# Fitting a nanobody to a strand edge on an RNA-binding protein

How can a flexible loop grip a surface that mixes exposed backbone, greasy side chains and charges? Every polar group it covers gives up water and needs a new partner. That is the problem at this site, a strand with neighboring loops and helices on an Oscillospiraceae RNA-binding protein, possibly one domain of it.

Target sequence: MELKGVVAKSAAGHDKDSFYLVVRDDGEFCYIADGRRRKLEKPKRKNKKHLKPTKTVVDVSSVKTDKQLRGILKAFNNSSEED

Starting nanobody: EVQLQASGGGLVQAGGSLRLSCAASGRTSNIRPIAWFRQAPGKEREFVTAIFLRSGIASYTDSVKGRFTISRDNAKNTVYLEMNSLKPEDTAVYYCATRLSPFPVISRDADFYEYWGQGTQVTVSS

Folding the sequences together gives this model.
Amino acid sequence: MELKGVVAKSAAGHDKDSFYLVVRDDGEFCYIADGRRRKLEKPKRKNKKHLKPTKTVVDVSSVKTDKQLRGILKAFNNSSEED
Amino acid sequence: EVQLQASGGGLVQAGGSLRLSCAASGRTSNIRPIAWFRQAPGKEREFVTAIFLRSGIASYTDSVKGRFTISRDNAKNTVYLEMNSLKPEDTAVYYCATRLSPFPVISRDADFYEYWGQGTQVTVSS
């Protein structure tokens, strides 16, 4: 399943329970960013199995800055269990 | 204010083709996505496809991939849905929808969309 552009929740690791944009999908692995710890220029590689996709899709080609990405994800991360 | 007008529905034999149009008017400068949903009798609206107007990138539900193509004409503020190899299960009222947003975001959830066009009936006979 192609996940590029999908907003997904991480199910594993130090990133668990936070939301990310999938900026690249290599088949078995994805690259995720949130514009905070996982910046656009250095996205983290994650096994696709450890991502829980949402119904939300972002046009990755239109996301140029970490600030834009933080803005897009704000509703997801601020409404998550902690804040 | 944004108004959407869907058109181009009709009756077609299985295996046939139709082209739907969704024309946007009003304050169209903040439209980022246009999506198509469909609703068969007794069922909920279901996502069919959507397009990002600025990039032209599209997303499709699995049951229509390879048969349906969404496209845009930004000069006319119009989106087209070309439906090929139609099946009786494609029979539904087709709606187009949008949300005014500064972000290029789509959702498969109908509740995401703020503005809805009138539906256009597509009937596929066997």

Numbering is sequential along each chain, without an antibody scheme. Nothing here is assayed: all structures and binding effects come from a model.

At the start, the binder's CDR3 loop pairs its backbone with target Lys55, Val57 and Asp59, while CDR2 contacts the same stretch. Each design swaps binder residues in the parent sequence, the best so far, and its swaps are kept only if predicted binding improves.

## Design 1

Ile106 lies against target Val57, and their backbones hydrogen-bond. Does Ile106 to Asn make the binder less sticky?

Prediction: Yes, much less sticky. The model finds no reliable placement, probably because a polar amide covers valine poorly.

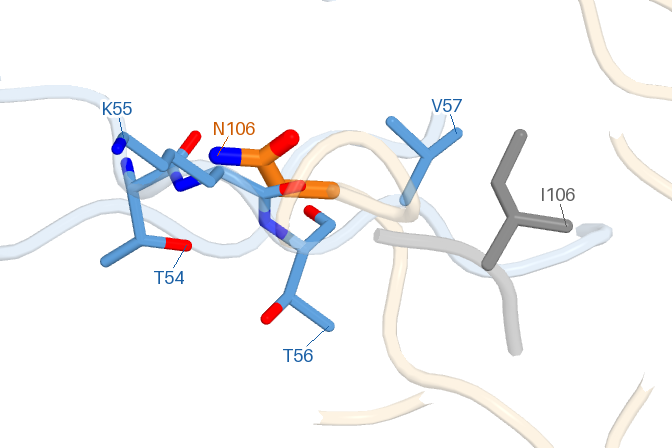
Ile106 to Asn, overlaid on the parent's pose by target Lys55, Thr56 and Val57, with the old side chain gray, the new orange and the target blue. Only one of the repeated predictions is pictured each time, with dashes for its possible hydrogen bonds; only those that persist from model to model count as bonds in the text.

## Design 2

Val105 grazes target Thr56, Val57, Val58 and Ile72. After Val105 to Ile, how well does the nanobody bind?

Prediction: Probably about as well as before. The longer side chain settles against target Ile72, with no evident benefit.

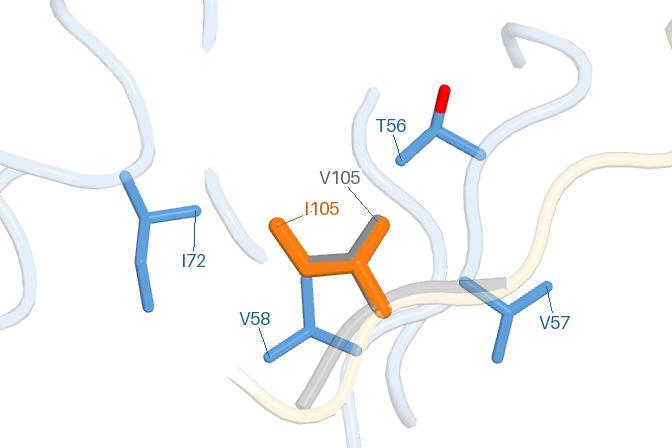
Val105 to Ile near target Val58 and Ile72.

## Design 3

Phe52 covers target Val57, Val58 and Asp59, and Ser107 brushes target Lys55. Pro104 contacts target Ser62 and Asp59, sharing a backbone hydrogen bond with the latter. What is expected from Phe52 to Leu, Pro104 to Met and Ser107 to Asn?

Prediction: They should greatly diminish binding. The pose becomes uncertain. Lost aromatic surface or crowding could be responsible, but no swap is isolated.

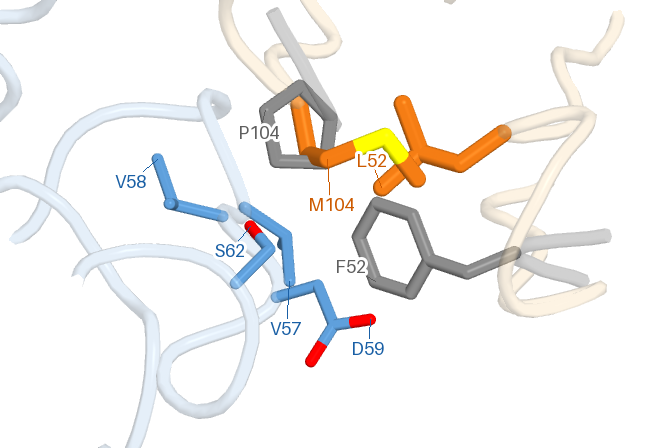
Pro104 to Met and Phe52 to Leu near target Val57, Asp59 and Ser62.

## Design 4

Phe103 rests on target helix residues Gly71 and Ile72, while Ser107 skims target Lys55. What consequence do Phe103 to His and Ser107 to Asp have?

Prediction: Binding is essentially unchanged. His103 keeps both helix contacts, suggesting that another flat ring can serve. Asp107 meets target Lys55 and hydrogen-bonds to target Thr56, without net gain.

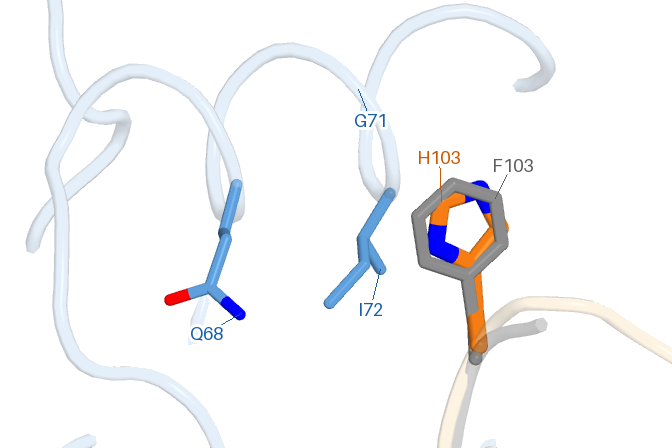
Phe103 to His beside target Gly71 and Ile72.

## Design 5

Ser55 hydrogen-bonds to target Asp59, and Pro104 sits against target Asp59 and Ser62. Do Ser55 to Leu and Pro104 to Leu reduce stickiness?

Prediction: Yes, sharply. No dependable pose emerges. Leucine cannot replace serine's hydroxyl, and two greasy side chains may suit this polar patch badly.

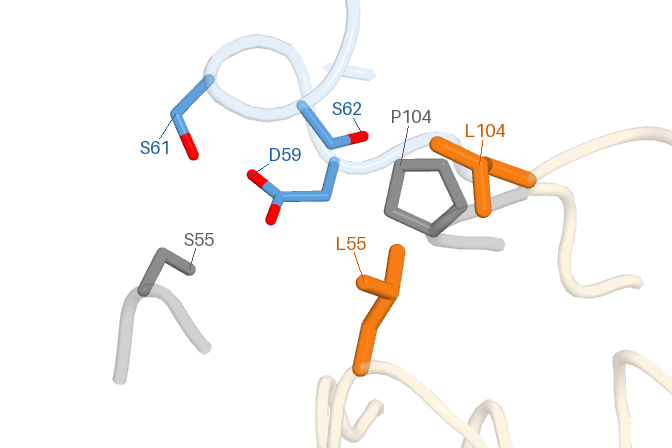
Pro104 to Leu and Ser55 to Leu near target Asp59 and Ser62.

## Design 6

Ser55 bonds to target Asp59, while Arg108 lies along target Lys55, their backbones paired. How well does the nanobody bind after Ser55 to Asp and Arg108 to Glu?

Prediction: Probably less well than before. Its placement is unresolved. Asp55 could repel target Asp59, though Glu108 may contribute too.

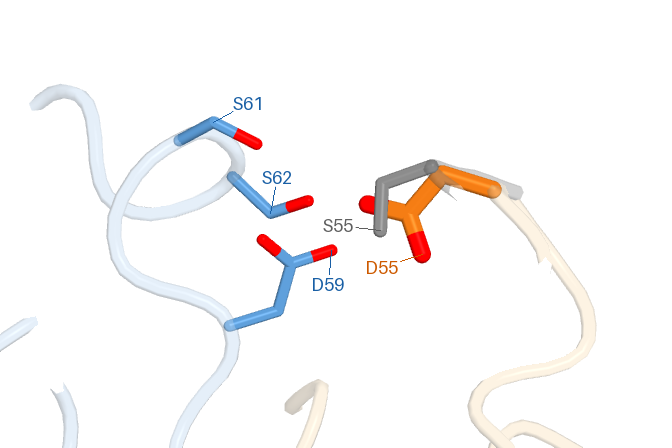
Ser55 to Asp near target Asp59, Ser61 and Ser62.

## Design 7

The binder's Ile57 just reaches target Asp59, and Pro104 contacts target Asp59 and Ser62. What effect is expected from Ile57 to Ser with Pro104 to Arg?

Prediction: Binding should fall steeply. The model cannot settle on a complex. Arginine may be too long here despite its complementary charge, although Ser57 could share the blame.

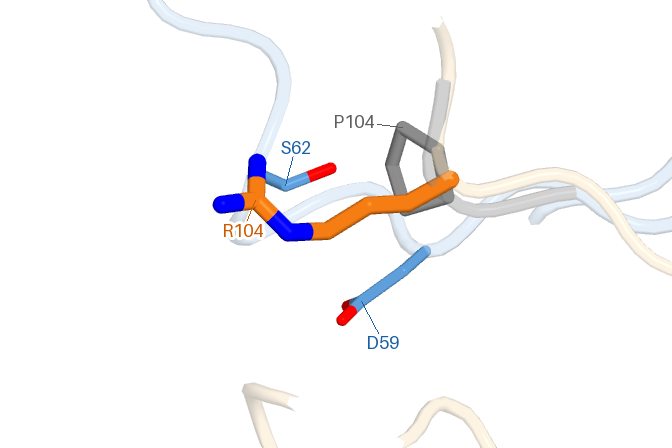
Pro104 to Arg near target Asp59 and Ser62.

## Design 8

Pro104 touches target Asp59 and Ser62. What consequence does Pro104 to Asn have alone?

Prediction: Binding stays about the same. Asn104 keeps the backbone bond to target Asp59 and adds a hydrogen bond to target Ser62. Proline thus seems dispensable, provided its replacement is compact.

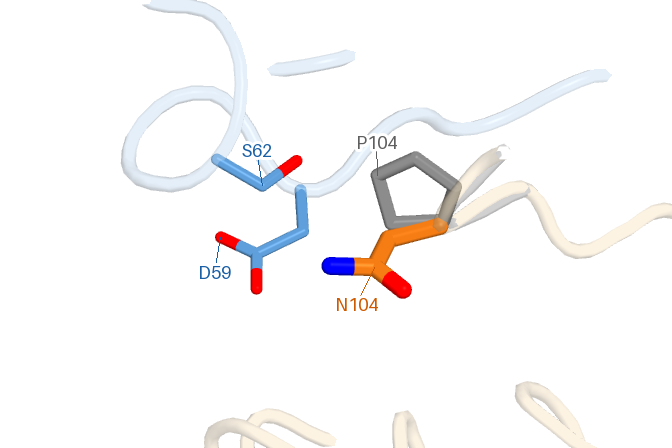
Pro104 to Asn beside target Asp59 and Ser62.

## Design 9

Phe103 lies on target Gly71 and Ile72, and Val105 lightly touches target Ile72 and the strand. Do Phe103 to Tyr and Val105 to Ile make the binder less sticky?

Prediction: No, about equally sticky. Tyr103 preserves the ring contacts and Ile105 meets target Ile72, so the chemistry changes little.

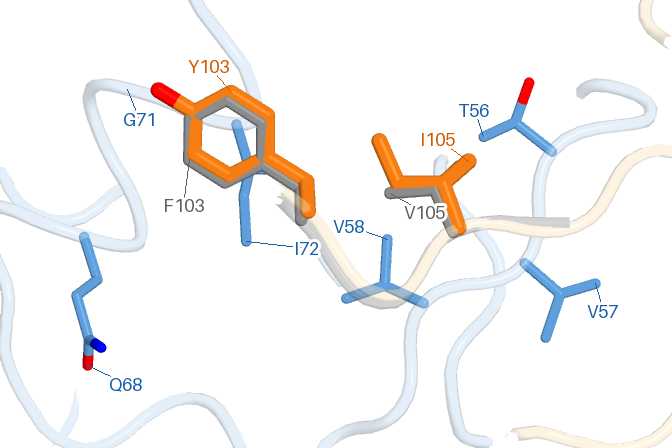
Phe103 to Tyr and Val105 to Ile near target Gly71 and Ile72.

## Design 10

Arg108 contacts target Lys55 and hydrogen-bonds to its backbone. After Arg108 to Tyr, how well does the nanobody bind?

Prediction: Probably better than before. Tyr108 retains both interactions and also reaches target Val57. The ring likely adds nonpolar contact while removing a positive charge beside lysine. This becomes the parent sequence.

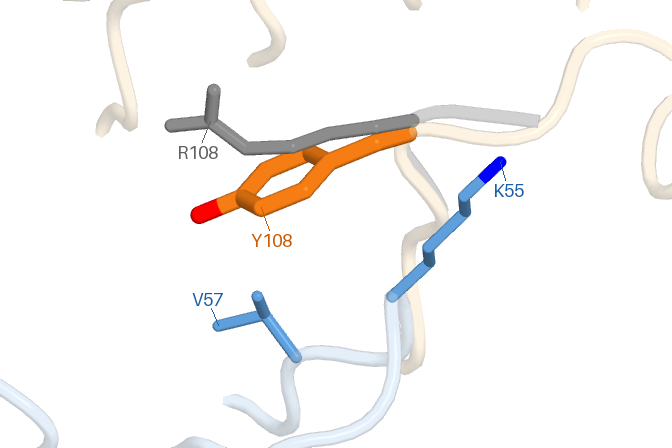
Arg108 to Tyr beside target Lys55 and Val57.

## Design 11

Ile106 covers target Val57, and Ser107 now hydrogen-bonds to the backbone of target Lys55. What is expected from Ile106 to Thr with Ser107 to Thr?

Prediction: They should strongly diminish binding. No trustworthy pose remains. Threonine offers less nonpolar surface at 106, and its branch may crowd position 107.

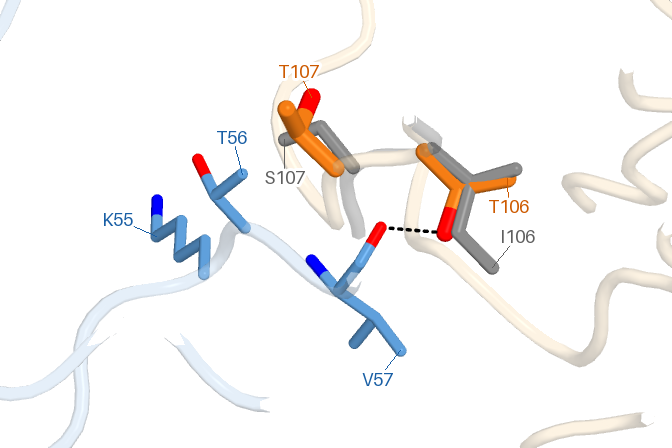
Ile106 to Thr and Ser107 to Thr near target Lys55, Thr56 and Val57.

## Design 12

Phe103 contacts target Gly71 and Ile72, and Pro104 target Asp59 and Ser62. What consequence do Phe103 to Tyr and Pro104 to Asn have together?

Prediction: Binding becomes stronger, and both swaps join the parent sequence. Existing backbone and helix contacts hold, and Asn104 hydrogen-bonds to target Ser62. Each swap appeared earlier without a gain, and the contacts do not explain the difference.

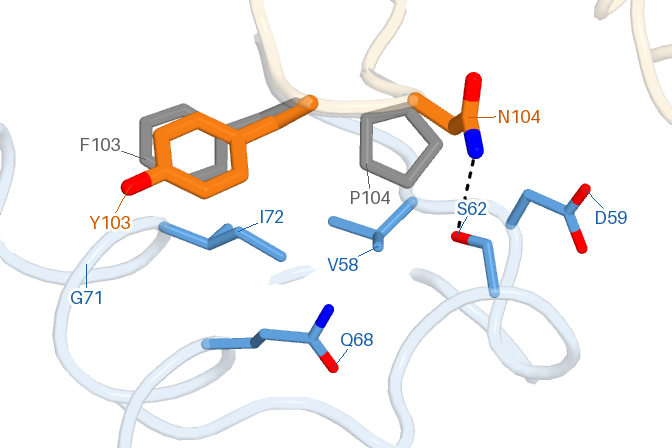
Pro104 to Asn and Phe103 to Tyr near target Asp59, Ser62, Gly71 and Ile72.

## Design 13

Val105 now leans on target Ile72, and Ser107 bonds to the target's Lys55 backbone. Do Val105 to Ile and Ser107 to Thr reduce stickiness?

Prediction: Yes, greatly. The binding geometry becomes unreliable. Ile105 was tolerated before, so suspicion falls on Thr107 and its extra methyl group.

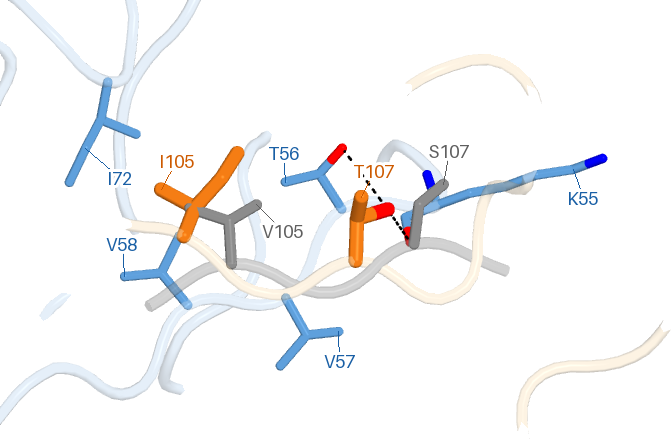
Val105 to Ile and Ser107 to Thr near target Lys55 and Ile72.

## Design 14

The binder's Ile57 grazes target Asp59 and Ser61. How well does the nanobody bind after Ile57 to Lys?

Prediction: Probably better than before. Lys57 forms a salt bridge with target Asp59 and a hydrogen bond with target Ser61, so an amine seems to suit these oxygens. Binder Asp109 also gains contact with target Lys55. The swap is kept.

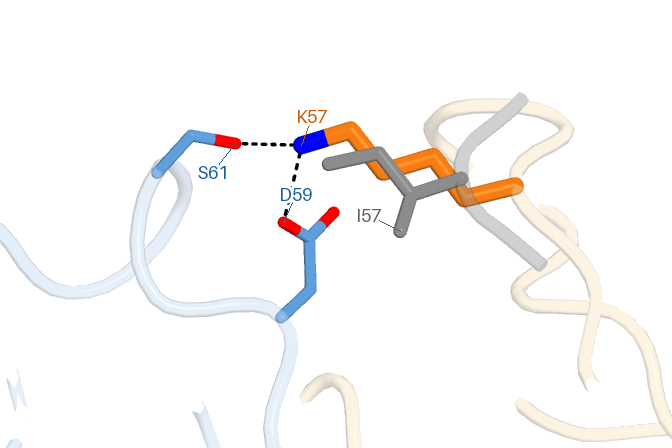
Ile57 to Lys beside target Asp59 and Ser61.

## Design 15

Ile106 meets target Val57 through both backbone and side chain. What is the expected effect of Ile106 to Thr alone?

Prediction: It should greatly diminish binding. The backbone bond survives, but both Thr106 and Tyr108 lose their packing against target Val57. Together with Design 1, this suggests that position 106 needs a nonpolar side chain.

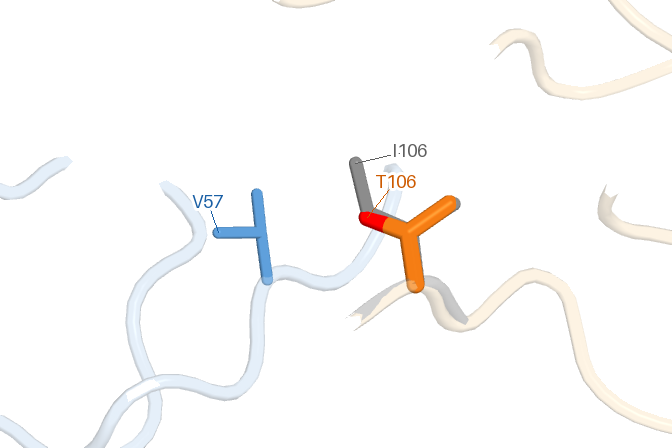
Ile106 to Thr beside target Val57.

## Design 16

Tyr103 rests on target Gly71 and Ile72, Ser107 bonds to target Lys55, and Tyr108 spans target Lys55 and Val57. What follows from Tyr103 to Phe, Ser107 to Gln and Tyr108 to Met?

Prediction: Binding becomes much weaker. The model offers no firm arrangement. Phe103 served earlier, making the longer Gln107 or the lost ring at 108 likelier causes.

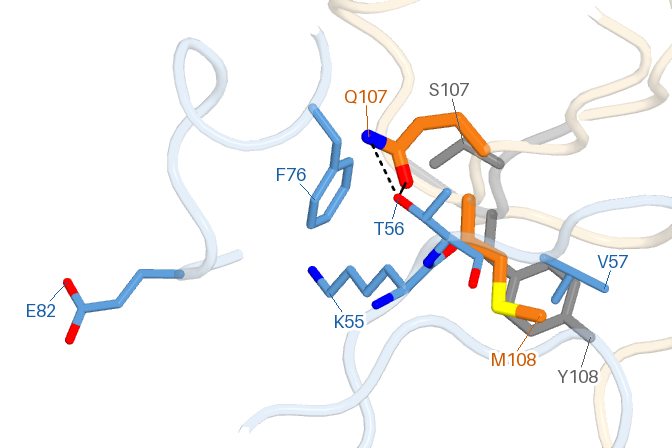
Ser107 to Gln and Tyr108 to Met near target Lys55, Thr56 and Val57.

## Design 17

Val105 contacts target Ile72, while Pro33 in CDR1 and Phe112 in CDR3 have no lasting target contact. Do Pro33 to Ser, Val105 to Ile and Phe112 to Tyr make the binder less sticky?

Prediction: No, it becomes stickier, and all three are kept. Ile105 still meets target Ile72, and the other two make no steady contact. The cause is unclear, though loop shape may matter.

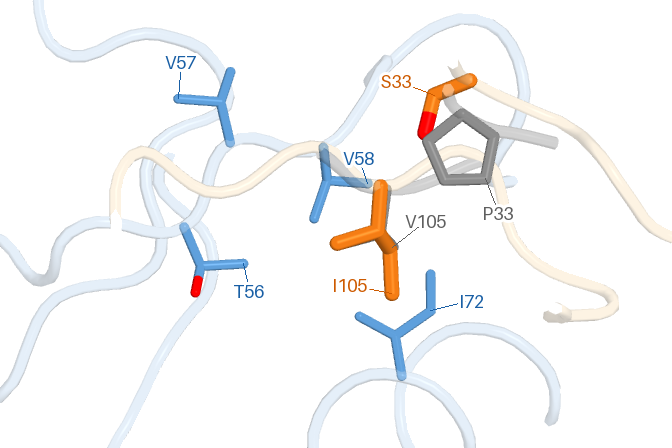
Val105 to Ile and Pro33 to Ser, with target Val58 and Ile72.

## Design 18

Neither Ile31 in CDR1 nor Arg54 in CDR2 consistently touches the target. After Ile31 to Val and Arg54 to Glu, how well does the nanobody bind?

Prediction: Probably better than before, so both are kept. Neither gains a stable contact. Longer-range electrostatics could contribute, but that is conjecture.

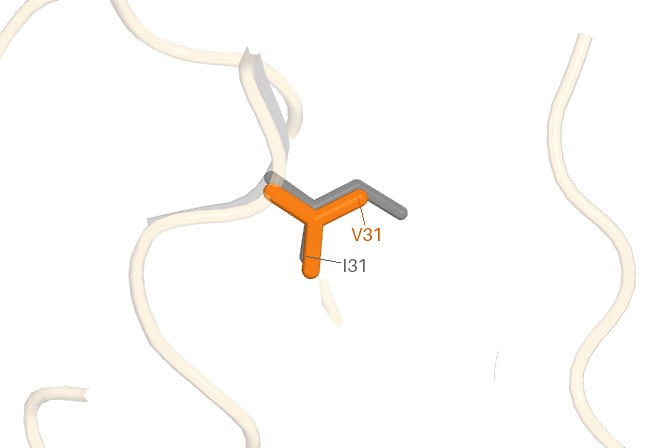
Ile31 to Val, with no target residue close enough to draw.

## What this target wants

Design 18 is the best overall, with a confidently modelled interface and far better predicted binding than the start. It carries Val31, Ser33, Glu54, Lys57, Tyr103, Asn104, Ile105, Tyr108 and Tyr112.

Final nanobody: EVQLQASGGGLVQAGGSLRLSCAASGRTSNVRSIAWFRQAPGKEREFVTAIFLESGKASYTDSVKGRFTISRDNAKNTVYLEMNSLKPEDTAVYYCATRLSPYNIISYDADYYEYWGQGTQVTVSS

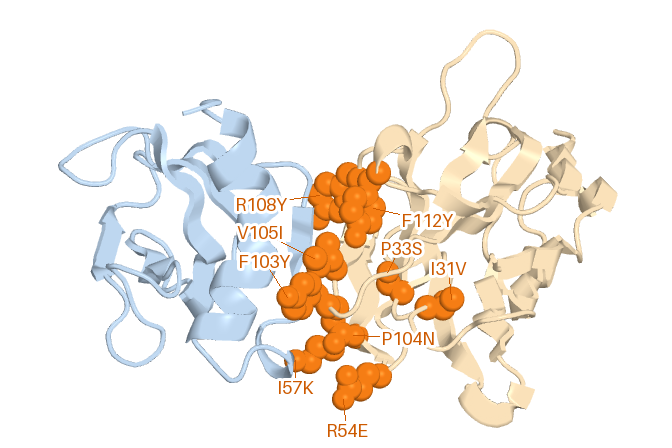
The final complex, with the target pale blue, the binder pale orange and side chains that differ from the start as orange spheres.

The predictions favor backbone pairing of binder positions 104, 106 and 108 with target Asp59, Val57 and Lys55. Target Val57 is best covered by binder Ile106 and Tyr108, alongside Phe52. The target's Gly71 and Ile72 suit a ring at binder position 103, with valine or isoleucine at 105. The polar patch of target Asp59, Ser61 and Ser62 favors binder Ser55, Lys57 and compact Asn104.

The clearest thing to avoid is a polar side chain at binder position 106. Evidence from combined swaps also argues against methionine, leucine or arginine at 104, leucine or aspartate at 55, and threonine, asparagine or glutamine at 107, where the predictions favor keeping serine and tolerate aspartate.